Interviewer: The target is an HTH hxlR-type domain-containing protein.

Target sequence: MAEQLVNIHDLVGRCPFATSQKLLAGKWSLLIMHELSEGPVRFRELERRLHPITQATLTRALRQMEDDGLVHREVYGTIPPKVEYSLTEVGAGFKTVLASLEQWGNQYIDYMKAAGRI

Starting minibinder: SSLRELYERFLEILAETPDDELVPALRRLFRENGISLGVDEEGTSEAANQQFFFSAVLFMIGVATEIRRAQ

Designer: All structures and binding outcomes here are computational estimates, and none has been measured.

Interviewer: What happens when the binder takes Ala15 to Glu, Val57 to Thr and Thr65 to Asp?

Designer: Predicted binding is essentially unchanged, so the starting design remains the current lead. In helix 1, Ala15 rests against target Trp28 and Pro52, whereas Glu reaches target Ile53 and hydrogen-bonds to target Thr54 and Thr57. In helix 3, binder Thr57 still meets target Leu30 and Leu31, and Asp65 hydrogen-bonds to target His34. Burying a polar threonine against leucines may offset the new bonds.

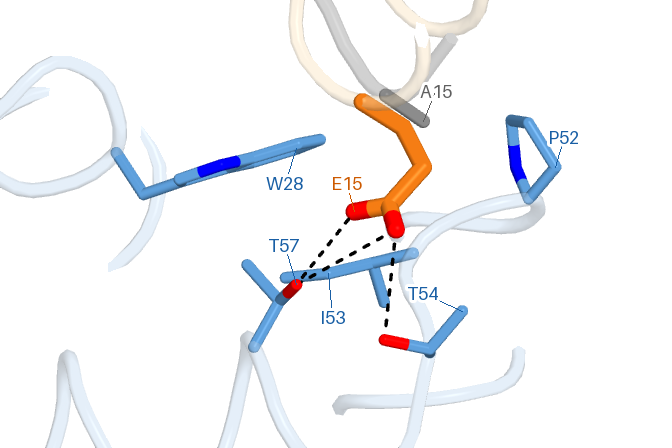
Ala15 to Glu near target Trp28, Pro52 and Thr54, with the old side chain gray, the new one orange and target residues blue. Each close-up shows one of several predicted models, with close polar atoms joined by dashes; some don't hold up in repeat predictions, and the text doesn't count them.

Interviewer: And Leu11 to Ile with Leu14 to Arg?

Designer: The predicted effect is strongly negative, with no reliable bound structure. Binder Leu11 normally contacts target Leu50 and His51, while Leu14 lies against target Lys27 and Trp28. Arginine would put a positive charge beside that lysine, a plausible cause, though isoleucine's different branching could also matter.

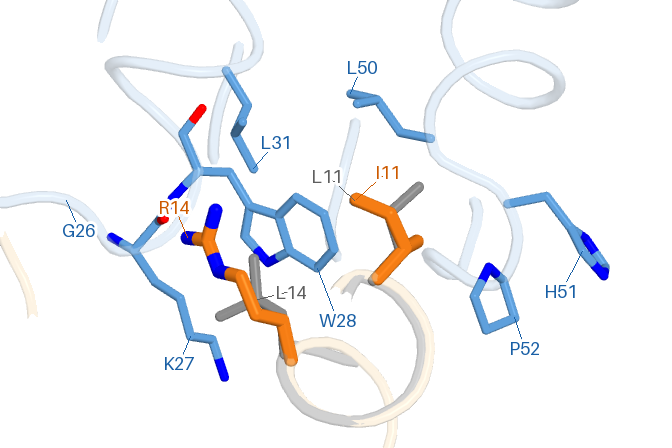
Leu11 to Ile and Leu14 to Arg, overlaid on the earlier pose near target Lys27, Trp28 and Leu50.

Interviewer: What about Tyr7 to Arg and Glu16 to Trp?

Designer: This mutant is expected to bind about as well as the current lead, which stays. Both helix 1 residues originally just graze the target. Arg7 adds a salt bridge to target Glu35 and a hydrogen bond to target Arg49's backbone, and Trp16 settles against target Pro52. These contacts may be too peripheral to help.

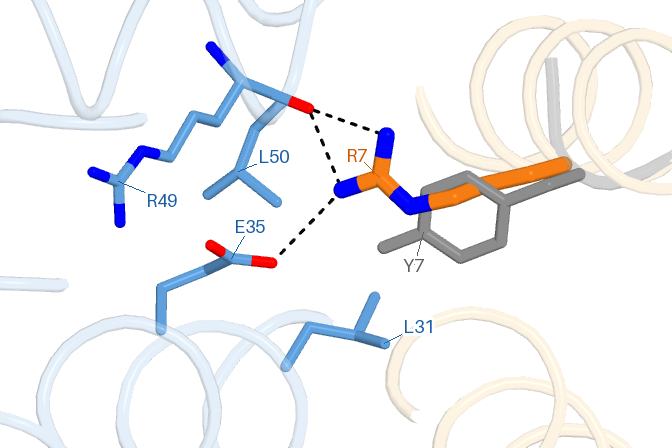
Tyr7 to Arg beside target Glu35 and Arg49.

Interviewer: Suppose we take Leu22 to Asp and Phe53 to Asp?

Designer: Predicted binding is reduced. These residues, in helices 2 and 3, flank target Lys27, and both aspartates form salt bridges with it. But the lysine already pairs with binder Asp19, and its long carbon chain may prefer nonpolar neighbors. Binder Phe54 also loses target Leu30.

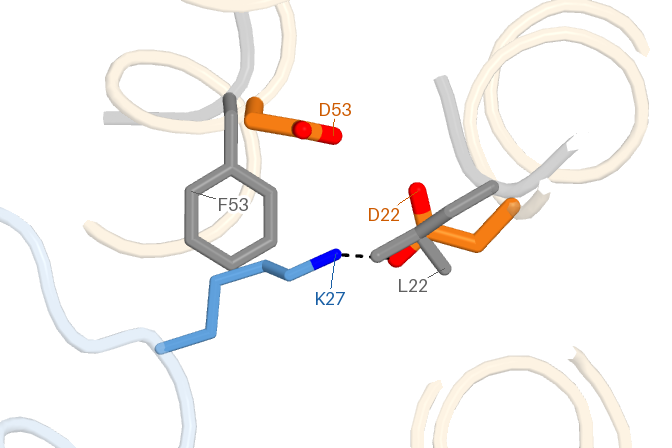
Phe53 to Asp and Leu22 to Asp around target Lys27.

Interviewer: How do Leu22 to Met, Val57 to Ile and Arg69 to Glu fare?

Designer: They are expected to make a weaker binder. Met22 keeps target Lys27, but Ile57 holds only target Leu30, losing Leu31. Glu69 turns a salt bridge with target Glu102 into a meeting of like charges, which probably contributes.

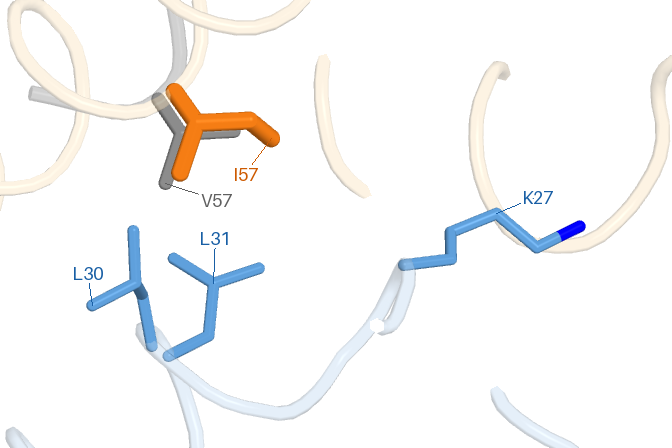
Val57 to Ile near target Leu30 and Leu31.

Interviewer: And Ala15 to Leu, Asp19 to Glu and Leu22 to Phe?

Designer: Predicted binding is greatly reduced, and the model cannot place the binder convincingly. Every side chain grows, one facing target Trp28 and Pro52 and two facing target Lys27. Crowding is possible, but no single edit can be blamed.

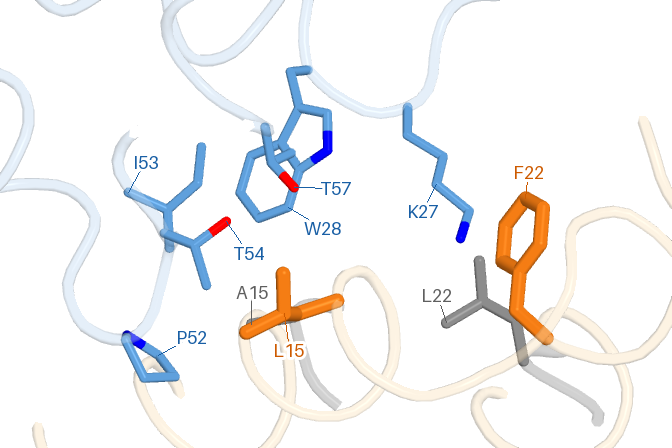
Ala15 to Leu and Leu22 to Phe near target Lys27, Trp28 and Pro52.

Interviewer: What of Phe10 to Leu with Leu22 to Ala?

Designer: A much weaker binder is expected, again without a dependable pose. Binder Phe10 covers target Leu31, and Leu22 supports target Lys27. Shrinking both may leave gaps at the interface or within the binder.

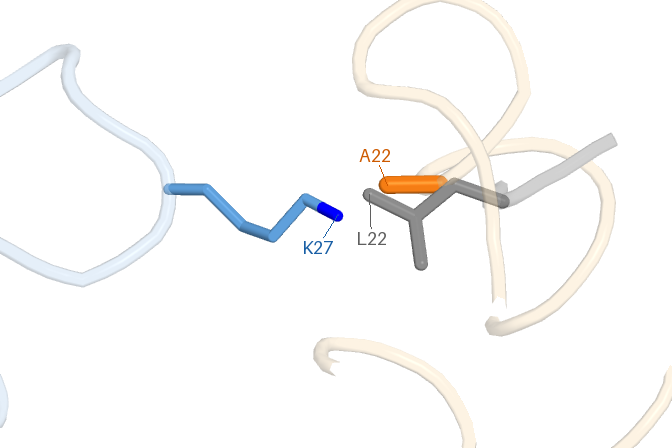
Leu22 to Ala beside target Lys27.

Interviewer: Now take Ala15 to Glu, Phe54 to Leu and Ala64 to Leu.

Designer: The predicted effect is positive, and this mutant becomes the current lead. Glu15 again hydrogen-bonds to target Thr54 and Thr57. In helix 3, Leu54 touches target Leu30 more lightly than Phe did, and Leu64 brushes target His34 and Glu35. Binder Phe10 slips off target Leu31. Since Glu15 also appears in a neutral mutant, the contacts don't settle which edit helps.

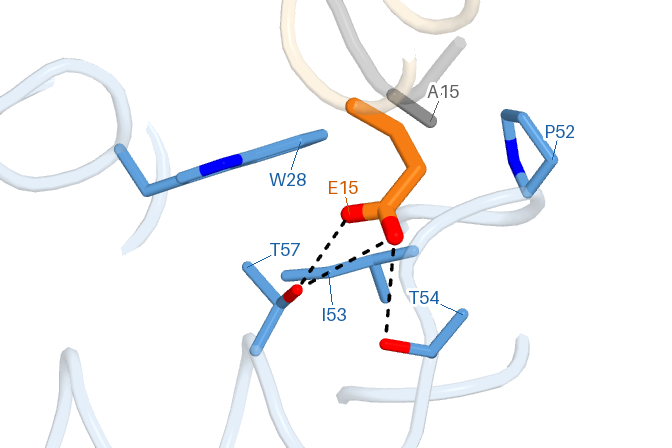
Ala15 to Glu near target Ile53, Thr54 and Thr57.

Interviewer: What do Thr65 to Asp and Glu66 to Arg do on top of that?

Designer: Predicted binding is improved, so both carry forward. Asp65 hydrogen-bonds to target His34, where Thr made no lasting contact, and binder Phe10 regains target Leu31. A carboxylate suits histidine's ring NH. Position 66 stays clear of the target, though Arg could act through the binder's helix.

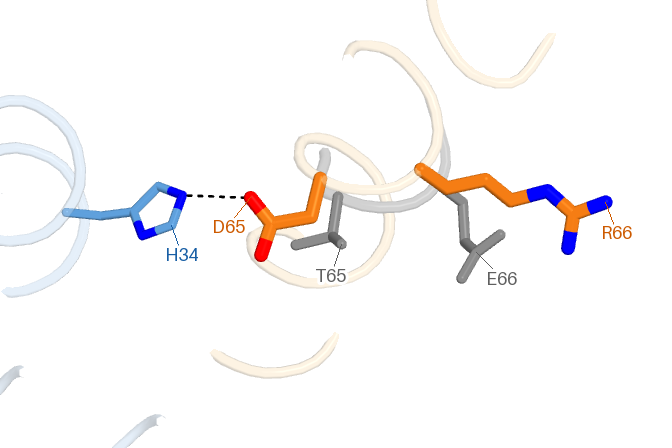
Thr65 to Asp and Glu66 to Arg near target His34.

Interviewer: And Glu15 to Leu, Phe53 to Leu and Ile61 to Ala?

Designer: The predicted effect is sharply negative, and no trustworthy complex emerges. Leu15 cannot make glutamate's hydrogen bonds, Leu53 offers target Lys27 less surface, and Ala61 removes most of a side chain lying against target Leu30 and His34. Any of these could be responsible.

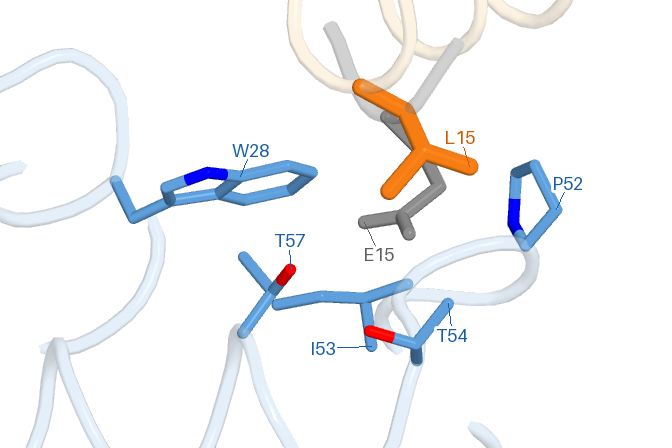
Glu15 to Leu near target Trp28, Pro52 and Thr54.

Interviewer: How about Glu8 to Arg, Glu15 to Ala and Phe59 to Tyr?

Designer: This is expected to be a stronger binder, and it takes over as the current lead. Ala15 gives up the hydrogen bonds but stays against target Trp28 and Pro52, so those bonds appear dispensable. Binder Ile61 adds target Leu31. Positions 8 and 59 make no steady target contact before or after, leaving the gain largely unexplained.

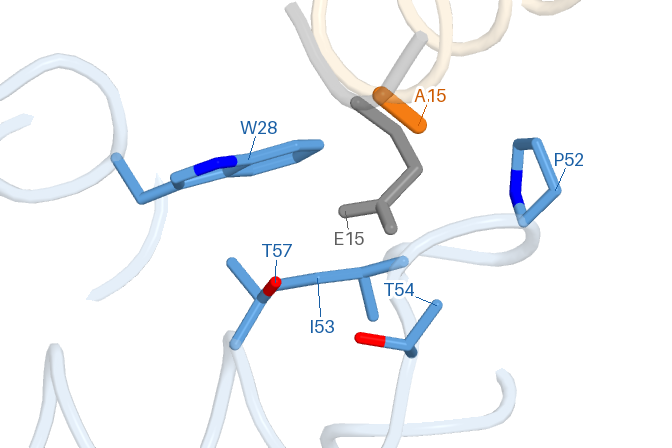
Glu15 to Ala near target Trp28 and Pro52.

Interviewer: What follows from Glu12 to Arg, Asp19 to Asn and Arg68 to Thr?

Designer: Predicted binding is heavily reduced. Arg12 keeps target Pro52, but Asn19 offers target Lys27 only a hydrogen bond in place of a salt bridge. Thr68, late in helix 3, loses arginine's salt bridge to target Glu35. Removing two charge pairs seems to outweigh any relief from repulsion by target Arg49.

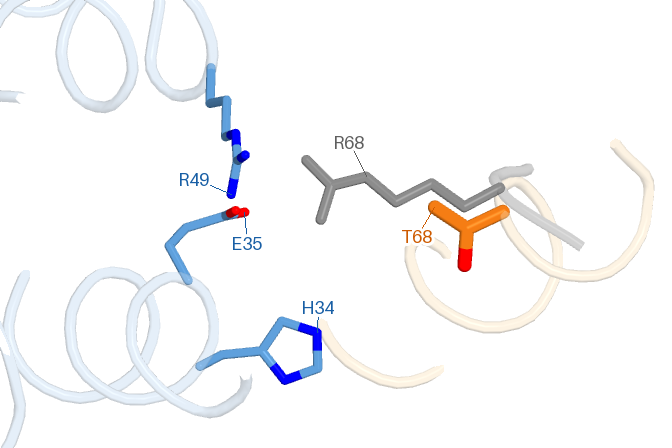
Arg68 to Thr near target His34, Glu35 and Arg49.

Interviewer: And Glu16 to Trp with Leu64 to Tyr?

Designer: The mutant is expected to be far weaker. Trp16 leans on target Pro52, while Tyr64 presses on target His34, which Leu only skims. Binder Arg68 switches from target Glu35 to Glu38. Because Trp16 is tolerated in an earlier mutant, the tyrosine is the likelier cause.

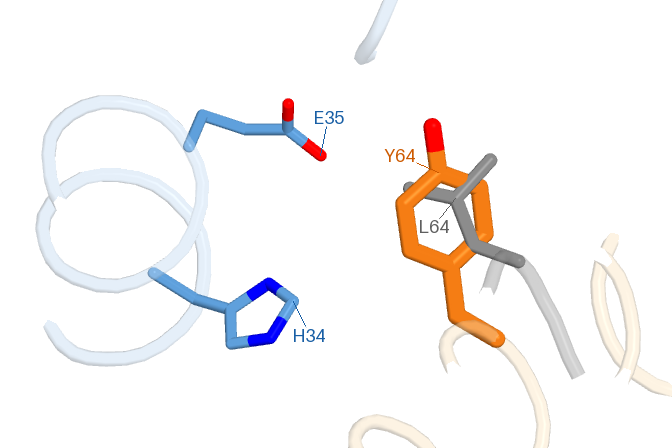
Leu64 to Tyr beside target His34 and Glu35.

Interviewer: What about Ala15 to Ser, Glu16 to Val and Leu64 to Phe?

Designer: There is a large negative predicted effect. Ser15 adds a hydrogen bond to target Pro52's backbone, and Val16 loses a faint touch with that proline. Phe64 sits against target His34 and Glu35, while binder Ile61 loses target Leu31. A ring at 64 may displace helix 3, though Ser and Val are also poorer helix formers.

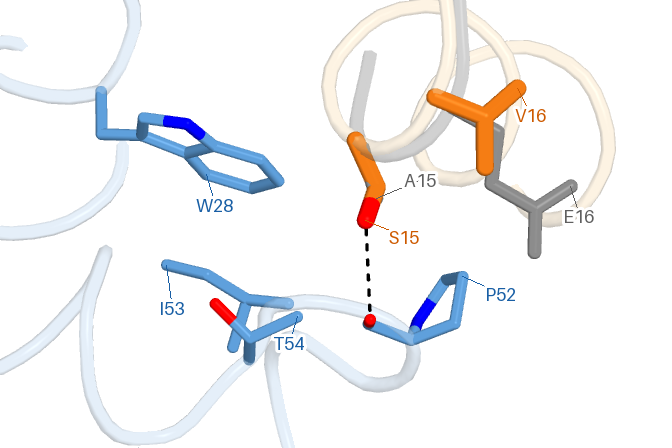
Ala15 to Ser and Glu16 to Val near target Trp28 and Pro52.

Interviewer: And Phe10 to Trp, Leu14 to Met and Phe53 to Gln?

Designer: Predicted binding is about the same, so the current lead stays. Trp10 still covers target Leu31. Met14 preserves the contacts with target Lys27 and Trp28, including the backbone hydrogen bond to the lysine. Gln53 lets go of that lysine, suggesting the ring is dispensable or its loss compensated.

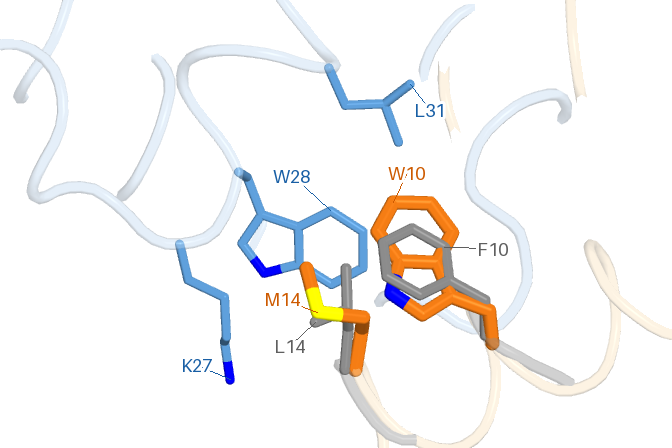
Leu14 to Met and Phe10 to Trp near target Lys27, Trp28 and Leu31.

Interviewer: How do Tyr7 to Phe, Phe10 to Leu and Asp65 to Ile come out?

Designer: They are expected to give a considerably weaker binder. Phe7 moves onto target Leu31, but binder Leu10 and Val57 both lose it. Ile65 cannot hydrogen-bond to target His34. Thinner leucine coverage and the missing bond probably both matter.

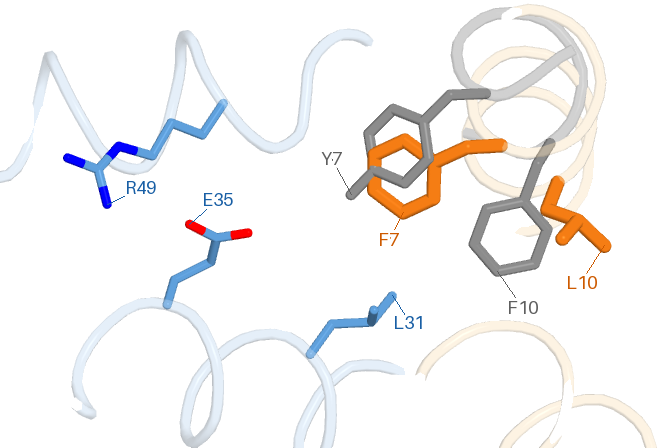
Tyr7 to Phe and Phe10 to Leu near target Leu31 and Glu35.

Interviewer: And Val57 to Ala with Asp65 to Thr?

Designer: Predicted binding is reduced. Ala57 reaches target Leu30 but no longer Leu31, and Thr65 only grazes target His34 without the hydrogen bond. Either loss could account for it.

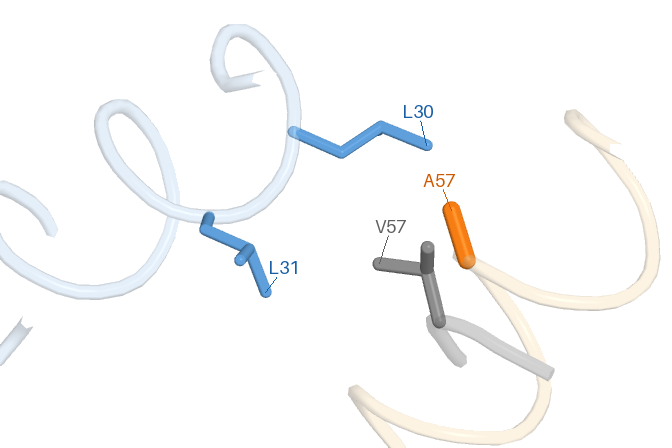
Val57 to Ala beside target Leu30 and Leu31.

Interviewer: Which design is best overall?

Designer: The current lead, with a confidently modelled interface and much stronger predicted binding than the start. It carries Glu8 to Arg, Phe54 to Leu, Phe59 to Tyr, Ala64 to Leu, Thr65 to Asp and Glu66 to Arg.

Final sequence: SSLRELYRRFLEILAETPDDELVPALRRLFRENGISLGVDEEGTSEAANQQFFLSAVLYMIGVLDRIRRAQ

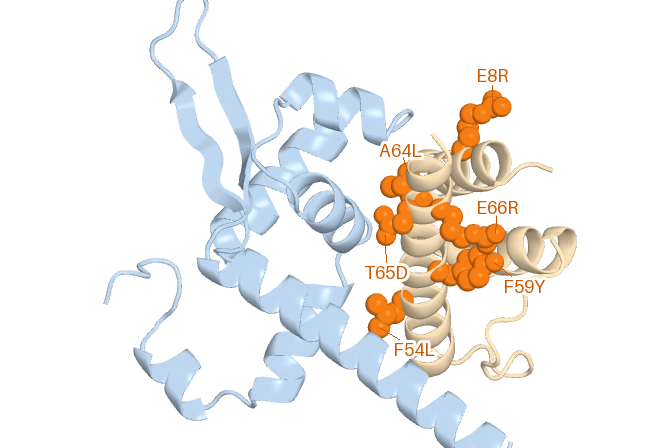
The whole final complex, with the target pale blue, the binder pale orange and side chains that differ from the start as orange spheres.

Interviewer: What does this target want from a binder?

Designer: The predictions favor nonpolar cover for target Leu30 and Leu31, from an aromatic at binder position 10 plus Val57, Leu58 and Ile61. Binder Leu11 and Leu54 meet target Leu50 and Leu24, respectively, and a small Ala15 suits target Trp28 and Pro52. For target Lys27, they favor one acidic partner, Asp19, alongside Leu22 and Leu or Met at 14. Binder Asp65 pairs with target His34, and Arg68 with target Glu35.

They disfavor aromatics at binder position 64, leucine at 10 or 15, arginine at 14, extra acids around target Lys27, and giving up those polar pairs. Because the edits come in groups, each preference remains an inference.